Side-chain changes in a minibinder against HrpB4

The target is HrpB4, a type III secretion protein from Burkholderiaceae, and the sequence used may represent just one domain. The binder is a 70-residue minibinder. Nothing was measured in a lab: every structure is predicted, and each effect is judged from a model's assessment of the interface.

Target sequence: MVSLSTISASESVAFGAVSSVASLAAFPFARTAAALAAWRRNAIEAARWAHPSSWAPALDVKPALMSASFDGLREALASTSAGSLAACSRALLRAADVATPEFDSWRALDPAVLDALPVDDGLRVLRLRALLTRRAEVRRLVDKRIRRRLAQWVGVPLERLSAASLHGTEHLSANATDLARLVASGQLPPLEEIDEERLACEGYTLIARDMHEAEQSAMPARATSPCSLLRLALPRDMPPWPAGSVRELDVNGTALLFARLPELLPEWAWLFG

Starting design: GLKVRIEKKKDYFKVTLEDDKGKEKIINIRVTKIDGKISFKPLYADKDVTEEEIPYAKSHLFVYYNKNYN

Structure prediction before any mutation:
């Protein structure tokens, strides 16, 4: 537990500290080929796992009406062949402007790598990112049912989020105070009331912020959405975040989480590091 | 849900929705494909077609089209 996170966290340049995402270590050929193959496996089934509202561009419909569309899509896809599912998935991706990654674009510690995880594991990483930010709130939760539910949503015991390797910054108590204020004012849902999807949205927003700030500090105006394939599993209209709080909230958390992913997701350690 | 029948016409697809009592509603949808992107434009819908039934019909047509023409 101690050695991997200590070496990765203490010696790695945090995402926000690197000169650009482009300066991250490129994947070796074999890892790139495996990651791209995994990306393609996710992509050919996207019609099955995409969030209903992610279909809005493909169908030219309002997101609010997508519940009826989702029932229709579920029914129509239920008996379709693998070939037909792949065709639907390609059409969905084309409408959403999701392109196949360039072979040489894969970088270690780049959040775009999440697109190579099975979608359920990718969503778990997003939820882990959110719970890492909210770790003070997690520590205060006494309801065992809620703690068990959260552990199921992230696929690891909640005690792993409190590990000493994630306590490398003293500014975390200021973040906890700010978060408690946002929850108390109703600007963020408490963990007792949050749902699985909203938690993943929070994690995505934090990772997207961290990626965007790294690119802005190194290069002008080349901001890209992290993990554009996985993004399709989330609502198209994401909940708004309170103004200002996202910029400074838990800025090192993405780098700290990614340094721990080989430990937290050992079956995918080859992908992260 | 609703039973769905899809008929290819010369310039559009006729999508028929049937409820559990056999009442039918029709939505005619033009499909165009330009540079790999597919567009679904309703040309006609029966007066009693609800706002929610349009995306329901489009969803079924999307799968049908990609299954048979892609």
């Amino acid at each position: 537990m101690v050695s991997l996170s200590t070496i990765s966290a203490s010696e790695s340049v945090a995402f926000g500290a690197v000169s650009s995402v482009a300066s991250l270590a490129a994947f070796p050929f074999a890892r790139t080929a495996a990651a791209l193959a995994a990306w393609r496996r996710n992509a050919i089934e996207a019609a099955r796992w995409a969030h209903p509202s992610s279909w809005a561009p493909a169908l030219d419909v309002k997101p609010a009406l997508m519940s009826a569309s989702f029932d229709g899509l579920r029914e129509a896809l239920a008996s379709t062949s693998a070939g037909s599912l792949a065709a639907c998935s390609r059409a969905l991706l084309r409408a959403a402007d999701v392109a196949t990654p360039e072979f040489d674009s894969w970088r270690a510690l780049d959040p775009a790598v999440l697109d190579a995880l099975p979608v359920d594991d990718g969503l778990r990483v997003l939820r882990l990112r959110a719970l890492l930010t909210r770790r003070a709130e997690v520590r205060r939760l006494v309801d065992k049912r809620i703690r068990r539910r959260l552990a199921q949503w992230v696929g690891v015991p909640l005690e792993r989020l409190s590990a000493a390797s994630l306590h490398g910054t003293e500014h975390l108590s200021a973040n906890a105070t700010d978060l408690a204020r946002l929850v108390a004012s109703g600007q963020l849902p408490p963990l007792e009331e949050i749902d699985e999807e909203r938690l993943a949205c929070e994690g995505y927003t934090l990772i997207a912020r961290d990626m965007h700030e790294a690119e802005q500090s190194a290069m002008p105006a080349r901001a890209t959405s992290p993990c554009s394939l996985l993004r399709l599993a989330l609502p198209r209209d994401m909940p708004p975040w309170p103004a200002g709080s996202v910029r400074e909230l838990d800025v090192n958390g993405t780098a700290l989480l990614f340094a721990r992913l080989p430990e937290l997701l050992p079956e995918w350690a080859w992908l992260f590091g | 849900g609703l039973k769905v029948r899809i008929e290819k016409k010369k310039d559009y697809f006729k999508v028929t929705l049937e409820d559990d009592k056999g009442k039918e509603k029709i939505i005619n949808i033009r499909v165009t494909k330009i540079d790999g992107k597919i567009s679904f434009k309703p040309l006609y819908a029966d007066k009693d077609v609800t706002e929610e039934e349009i995306p329901y019909a489009k969803s079924h047509l999307f799968v049908y089209y990609n299954k048979n023409y892609n």

The starting design lays its first helix against a mostly helical surface of the target. At one end, binder E51 meets target L65, and binder P55 rests on target V61 and L65. Further along, binder Y56 hydrogen-bonds to target E75, and binder K58 to the backbone of target L59 and D60. Binder S59 and H60 cover target G72, L73 and A76. Binder F62 and V63 sit among nonpolar side chains around target C88, while binder N66 and K67 reach target A87 and S84, respectively. Outside the helix, binder D35 and K37 contact target R94, and K37 also forms a salt bridge with target D97.

Each mutation is in the binder, and each mutant is built from and compared with the reference, the best design so far. The starting design is the first reference.

1. I38L, on the fourth strand, outperforms the starting design in silico. Isoleucine and leucine both only graze target A58 and A91, although binder E52 gains a backbone hydrogen bond to target S69 elsewhere. Moving the side chain's branch point may help the strand settle, but the local contacts do not explain the gain. This mutant becomes the reference.

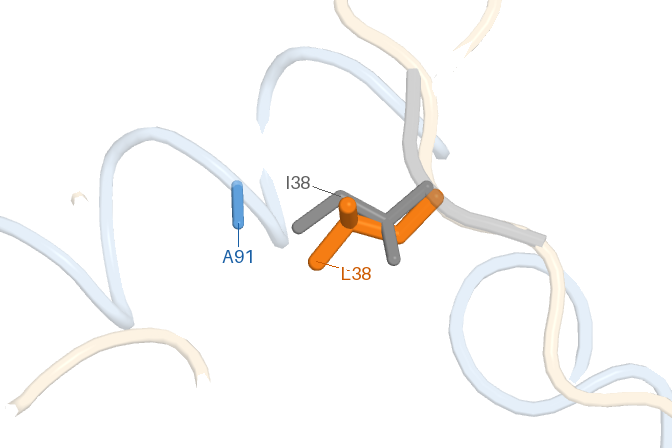
I38L beside target A91, with the old side chain in gray, the new one in orange and the target in blue. Only one of the repeated predictions is pictured each time, with dashes for its possible hydrogen bonds; the text goes by what most predictions agree on, which may be fewer bonds.

2. E52L, early in the helix, is expected to reduce affinity greatly. In the reference, the backbone of E52 hydrogen-bonds to target S69, whereas the mutant cannot be placed reliably on the target. Leucine has the same backbone groups, so that bond alone does not explain the result. The position may need a polar or charged side chain, and E52 stays.

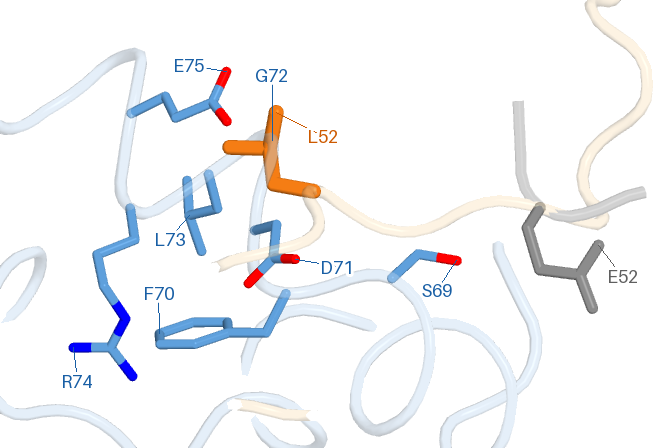
E52L laid onto the reference's pose, with target S69 through E75.

3. With K67T, at the far end of the helix, predicted affinity rises. Lysine simply leans on target S84, while threonine keeps that contact and adds a hydrogen bond. A short side chain with a hydroxyl seems a better partner for the serine than a long, flexible one. The gain comes even though binder E52 loses its bond to target S69 and binder K58 stops packing against target L59 and V61. The reference is now I38L+K67T.

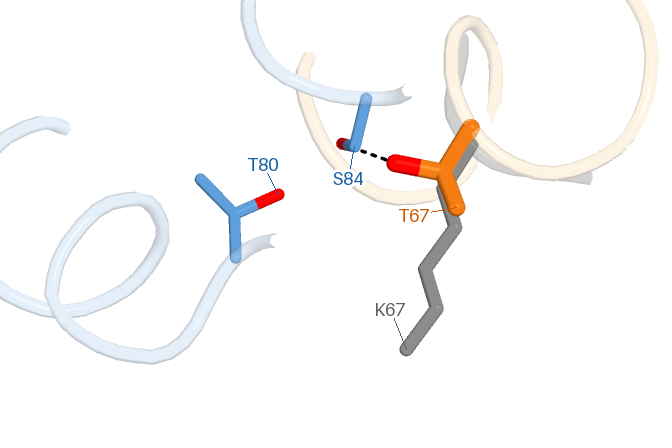
K67T with target T80 and S84.

4. Predicted affinity falls steeply with V63E, in the helix. Valine fits against target A76, L77 and C88. Glutamate keeps A76 and C88 and finds a hydrogen bond to target T80, but loses L77. That bond probably cannot repay the cost of stripping water from a charged group in a nonpolar patch, and the reference keeps valine.

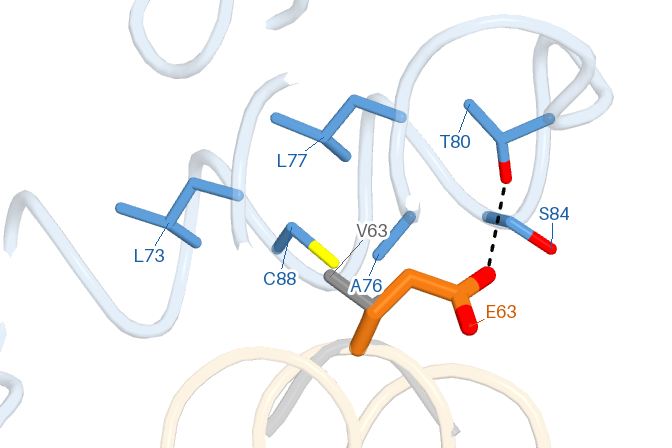
V63E among target L73, A76, L77, T80, S84 and C88.

5. F62S, at the neighboring helix position, underperforms in silico by a wide margin. The phenylalanine ring nestles among target W55, L59, C88 and A91, while the serine mutant yields no dependable model of the complex. A small polar side chain would presumably leave this hydrophobic pocket unfilled. The mutation is dropped.

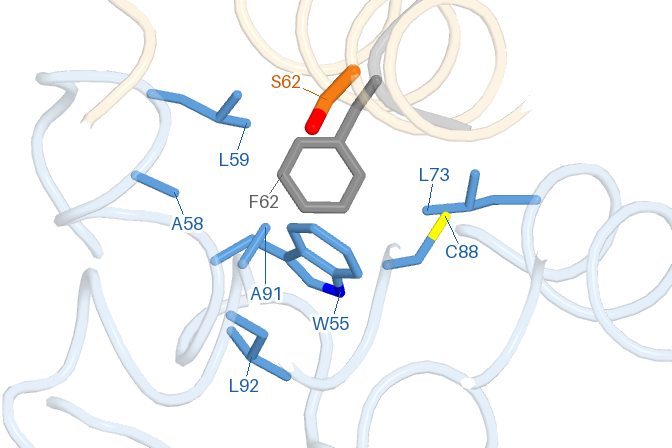
F62S with surrounding target residues, including W55, L59, C88 and A91.

6. E51D, near the start of the helix, leaves predicted affinity about the same. Glutamate lies against target L65, and aspartate, one carbon shorter with the same charge, hardly reaches it. This suggests that the contact contributes little. The reference is unchanged.

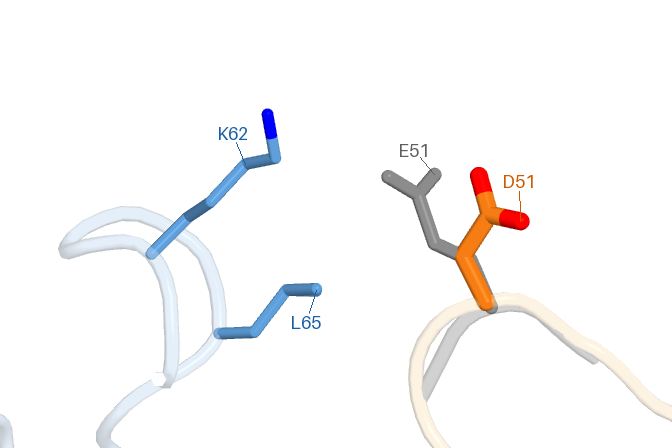
E51D near target K62 and L65.

7. The helix mutant Y56H performs on a par with the reference in silico. Tyrosine touches target G72 and E75 and hydrogen-bonds to the latter. Histidine keeps only the G72 contact, while binder K58 regains its packing against target L59. Either the hydrogen bond is worth little or the adjustment offsets its loss. Y56 is retained.

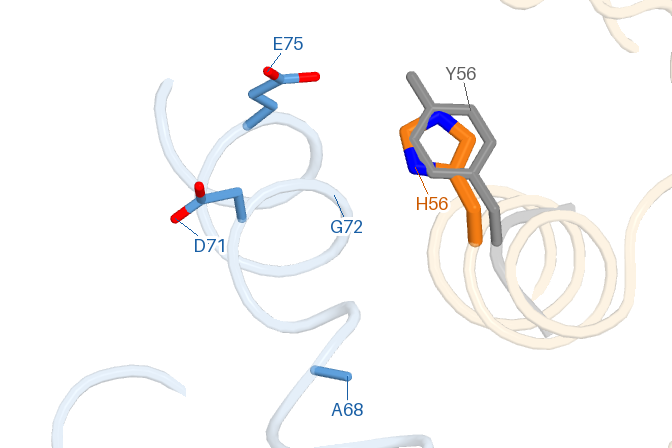
Y56H with target A68, D71, G72 and E75.

8. F40G, on the fourth strand, is expected to reduce affinity sharply. Phenylalanine only brushes target A58, glycine makes no lasting target contact, and binder K58 picks up target V61. These small changes do not account for so large a loss. The ring may support the binder's own fold, and glycine both removes that bulk and tends to destabilize strands. F40 stays.

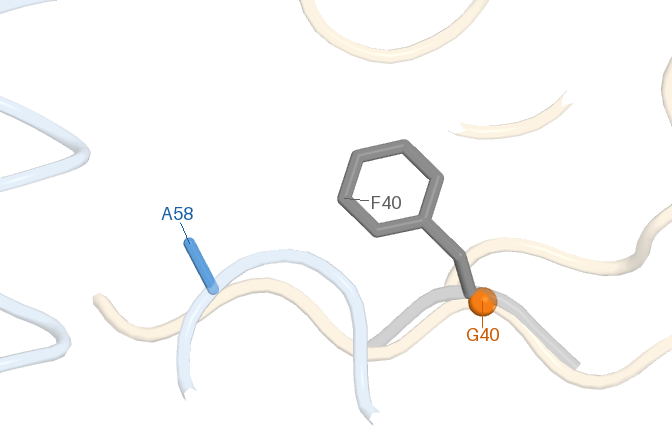
F40G beside target A58.

9. K37W, on the same strand, strongly underperforms the reference in silico. Lysine lies along target R94 and pairs its positive charge with target D97. Tryptophan gives up both interactions and rests on target A95 instead. Aromatic bulk appears to be a poor substitute for a salt bridge at this charged site, and the mutation is not kept.

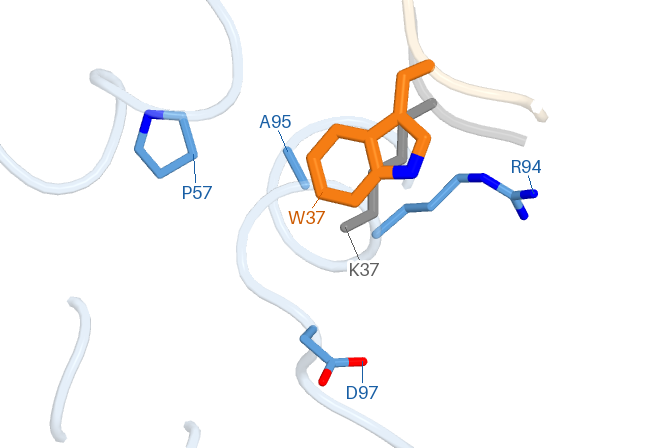
K37W with target P57, R94, A95 and D97.

10. Predicted affinity holds roughly steady with H60I, in the middle of the helix. Histidine sits against target G72 and A76, which isoleucine only skims. Elsewhere, binder K58 regains packing with target L59 and V61, and binder Y56 loses its hydrogen bond to target E75. These changes may be minor or may cancel out. The reference keeps H60.

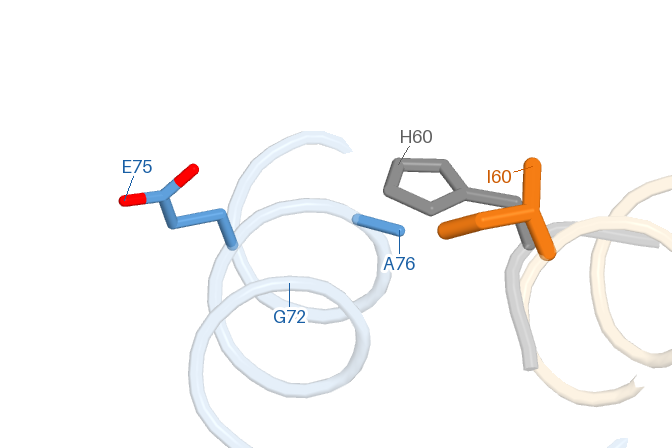
H60I with target G72, E75 and A76.

11. With L38Y, back on the fourth strand, predicted affinity falls. Leucine has only a glancing contact with target A58 in the current reference, whereas tyrosine packs against target A91. Closer contact therefore need not mean a better design. Since leucine ranks above both isoleucine and tyrosine, its particular shape may suit the space available. L38 remains.

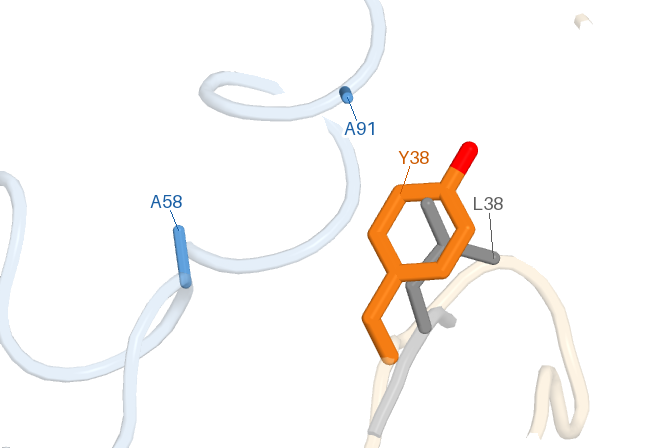
L38Y near target A58 and A91.

12. F62L, in the helix, is expected to reduce affinity substantially. Leucine still meets target W55, L59 and C88 but no longer reaches target A91. Binder F40 and K58 gain packing against target L59, and binder Y56 loses its bond to target E75. Taken with F62S, this suggests that hydrophobicity alone is not enough and that the pocket favors the size and flat shape of the ring. F62 is retained.

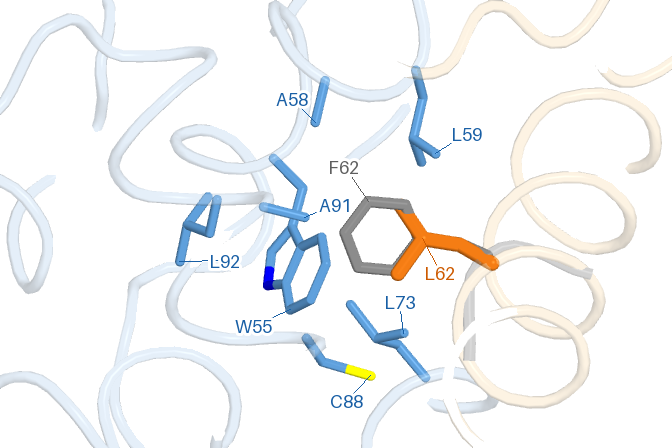
F62L among target W55, A58, L59, L73, C88, A91 and L92.

13. The charge reversal K37D underperforms in silico. Aspartate trades lysine's salt bridge to target D97 for one to target R94. Binder D35 also gains a backbone hydrogen bond to that arginine, and binder K58 packs against target L59 and V61. Retaining an ion pair may explain why aspartate costs less than tryptophan, but lysine's reach to D97 seems to suit the site better than either. The reference keeps K37.

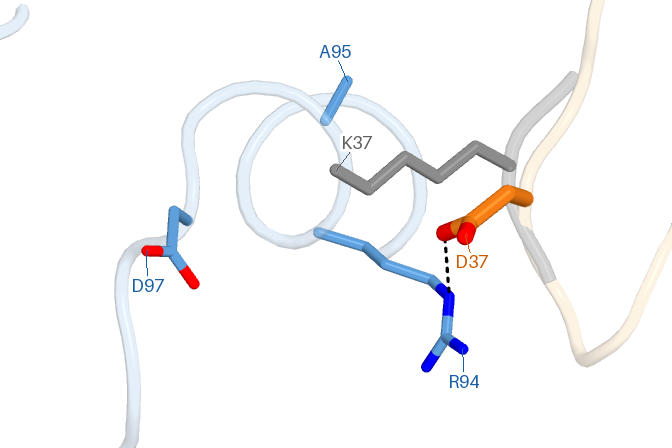
K37D with target R94, A95 and D97.

14. P55I, in the early part of the helix, is expected to enhance affinity. Proline contacts target V61, L65 and S69, and isoleucine keeps these while extending to target M66. Binder D35 gains a backbone hydrogen bond to target R94 and binder H60 bonds to target E75, while binder K58 loses its bond to the backbone of target D60. The benefit may come from fuller nonpolar packing, or from giving the helix the backbone amide hydrogen that proline lacks. P55I joins the reference.

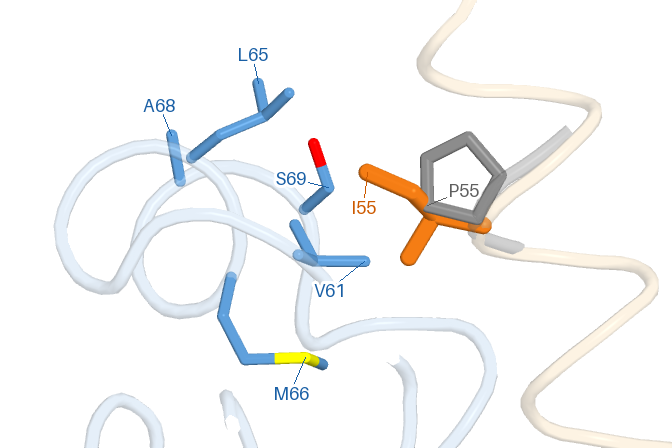
P55I with target V61, L65, M66, A68 and S69.

15. E53L, also in the helix, makes no appreciable difference to predicted affinity. Neither glutamate nor leucine is in sustained contact with the target, so the position probably faces away from it. The same substitution is very costly at binder position 52, which shows how much adjacent sites can differ. E53L is not carried forward.

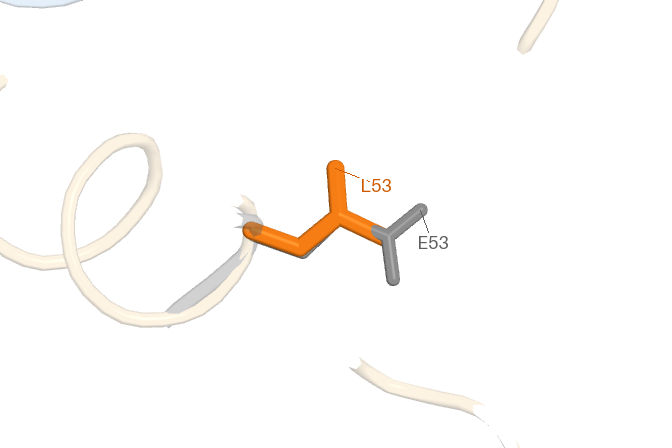
E53L, with no target residue close enough to be drawn.

The best design overall is I38L+P55I+K67T. It far outperforms the starting design in silico, and its interface is predicted with confidence.

Final design: GLKVRIEKKKDYFKVTLEDDKGKEKIINIRVTKIDGKLSFKPLYADKDVTEEEIIYAKSHLFVYYNTNYN

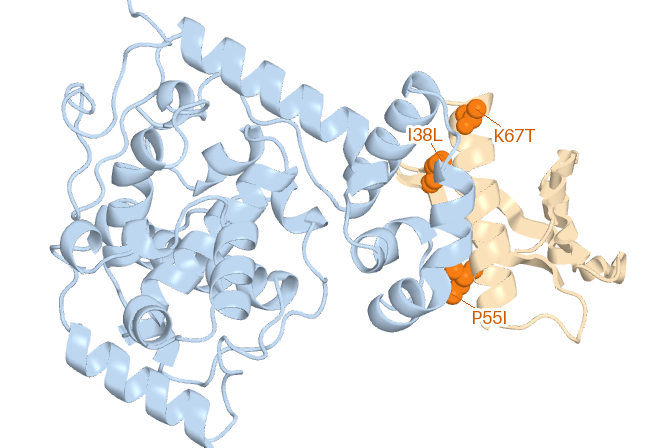
The whole final complex, with the target in pale blue, the binder in pale orange and the side chains changed by I38L+P55I+K67T as orange spheres.

Against HrpB4, the predictions favor a binder helix with a well-fitted nonpolar face. That means isoleucine at binder position 55 against target V61, L65 and M66, phenylalanine at 62 among target W55, L59, C88 and A91, and valine at 63 against target A76, L77 and C88. Around this face they favor matched polar partners: threonine at binder position 67 to hydrogen-bond with target S84, and lysine at 37 to pair with target D97. They also prefer binder L38, F40 and E52, although these make little direct contact with the target.

Binder positions 51, 53, 56 and 60 each tolerate the one substitution tried. The changes to avoid in the binder, according to the predictions, are a smaller side chain at 62, a negative charge at 63, tryptophan or aspartate at 37, tyrosine at 38, glycine at 40 and leucine at 52.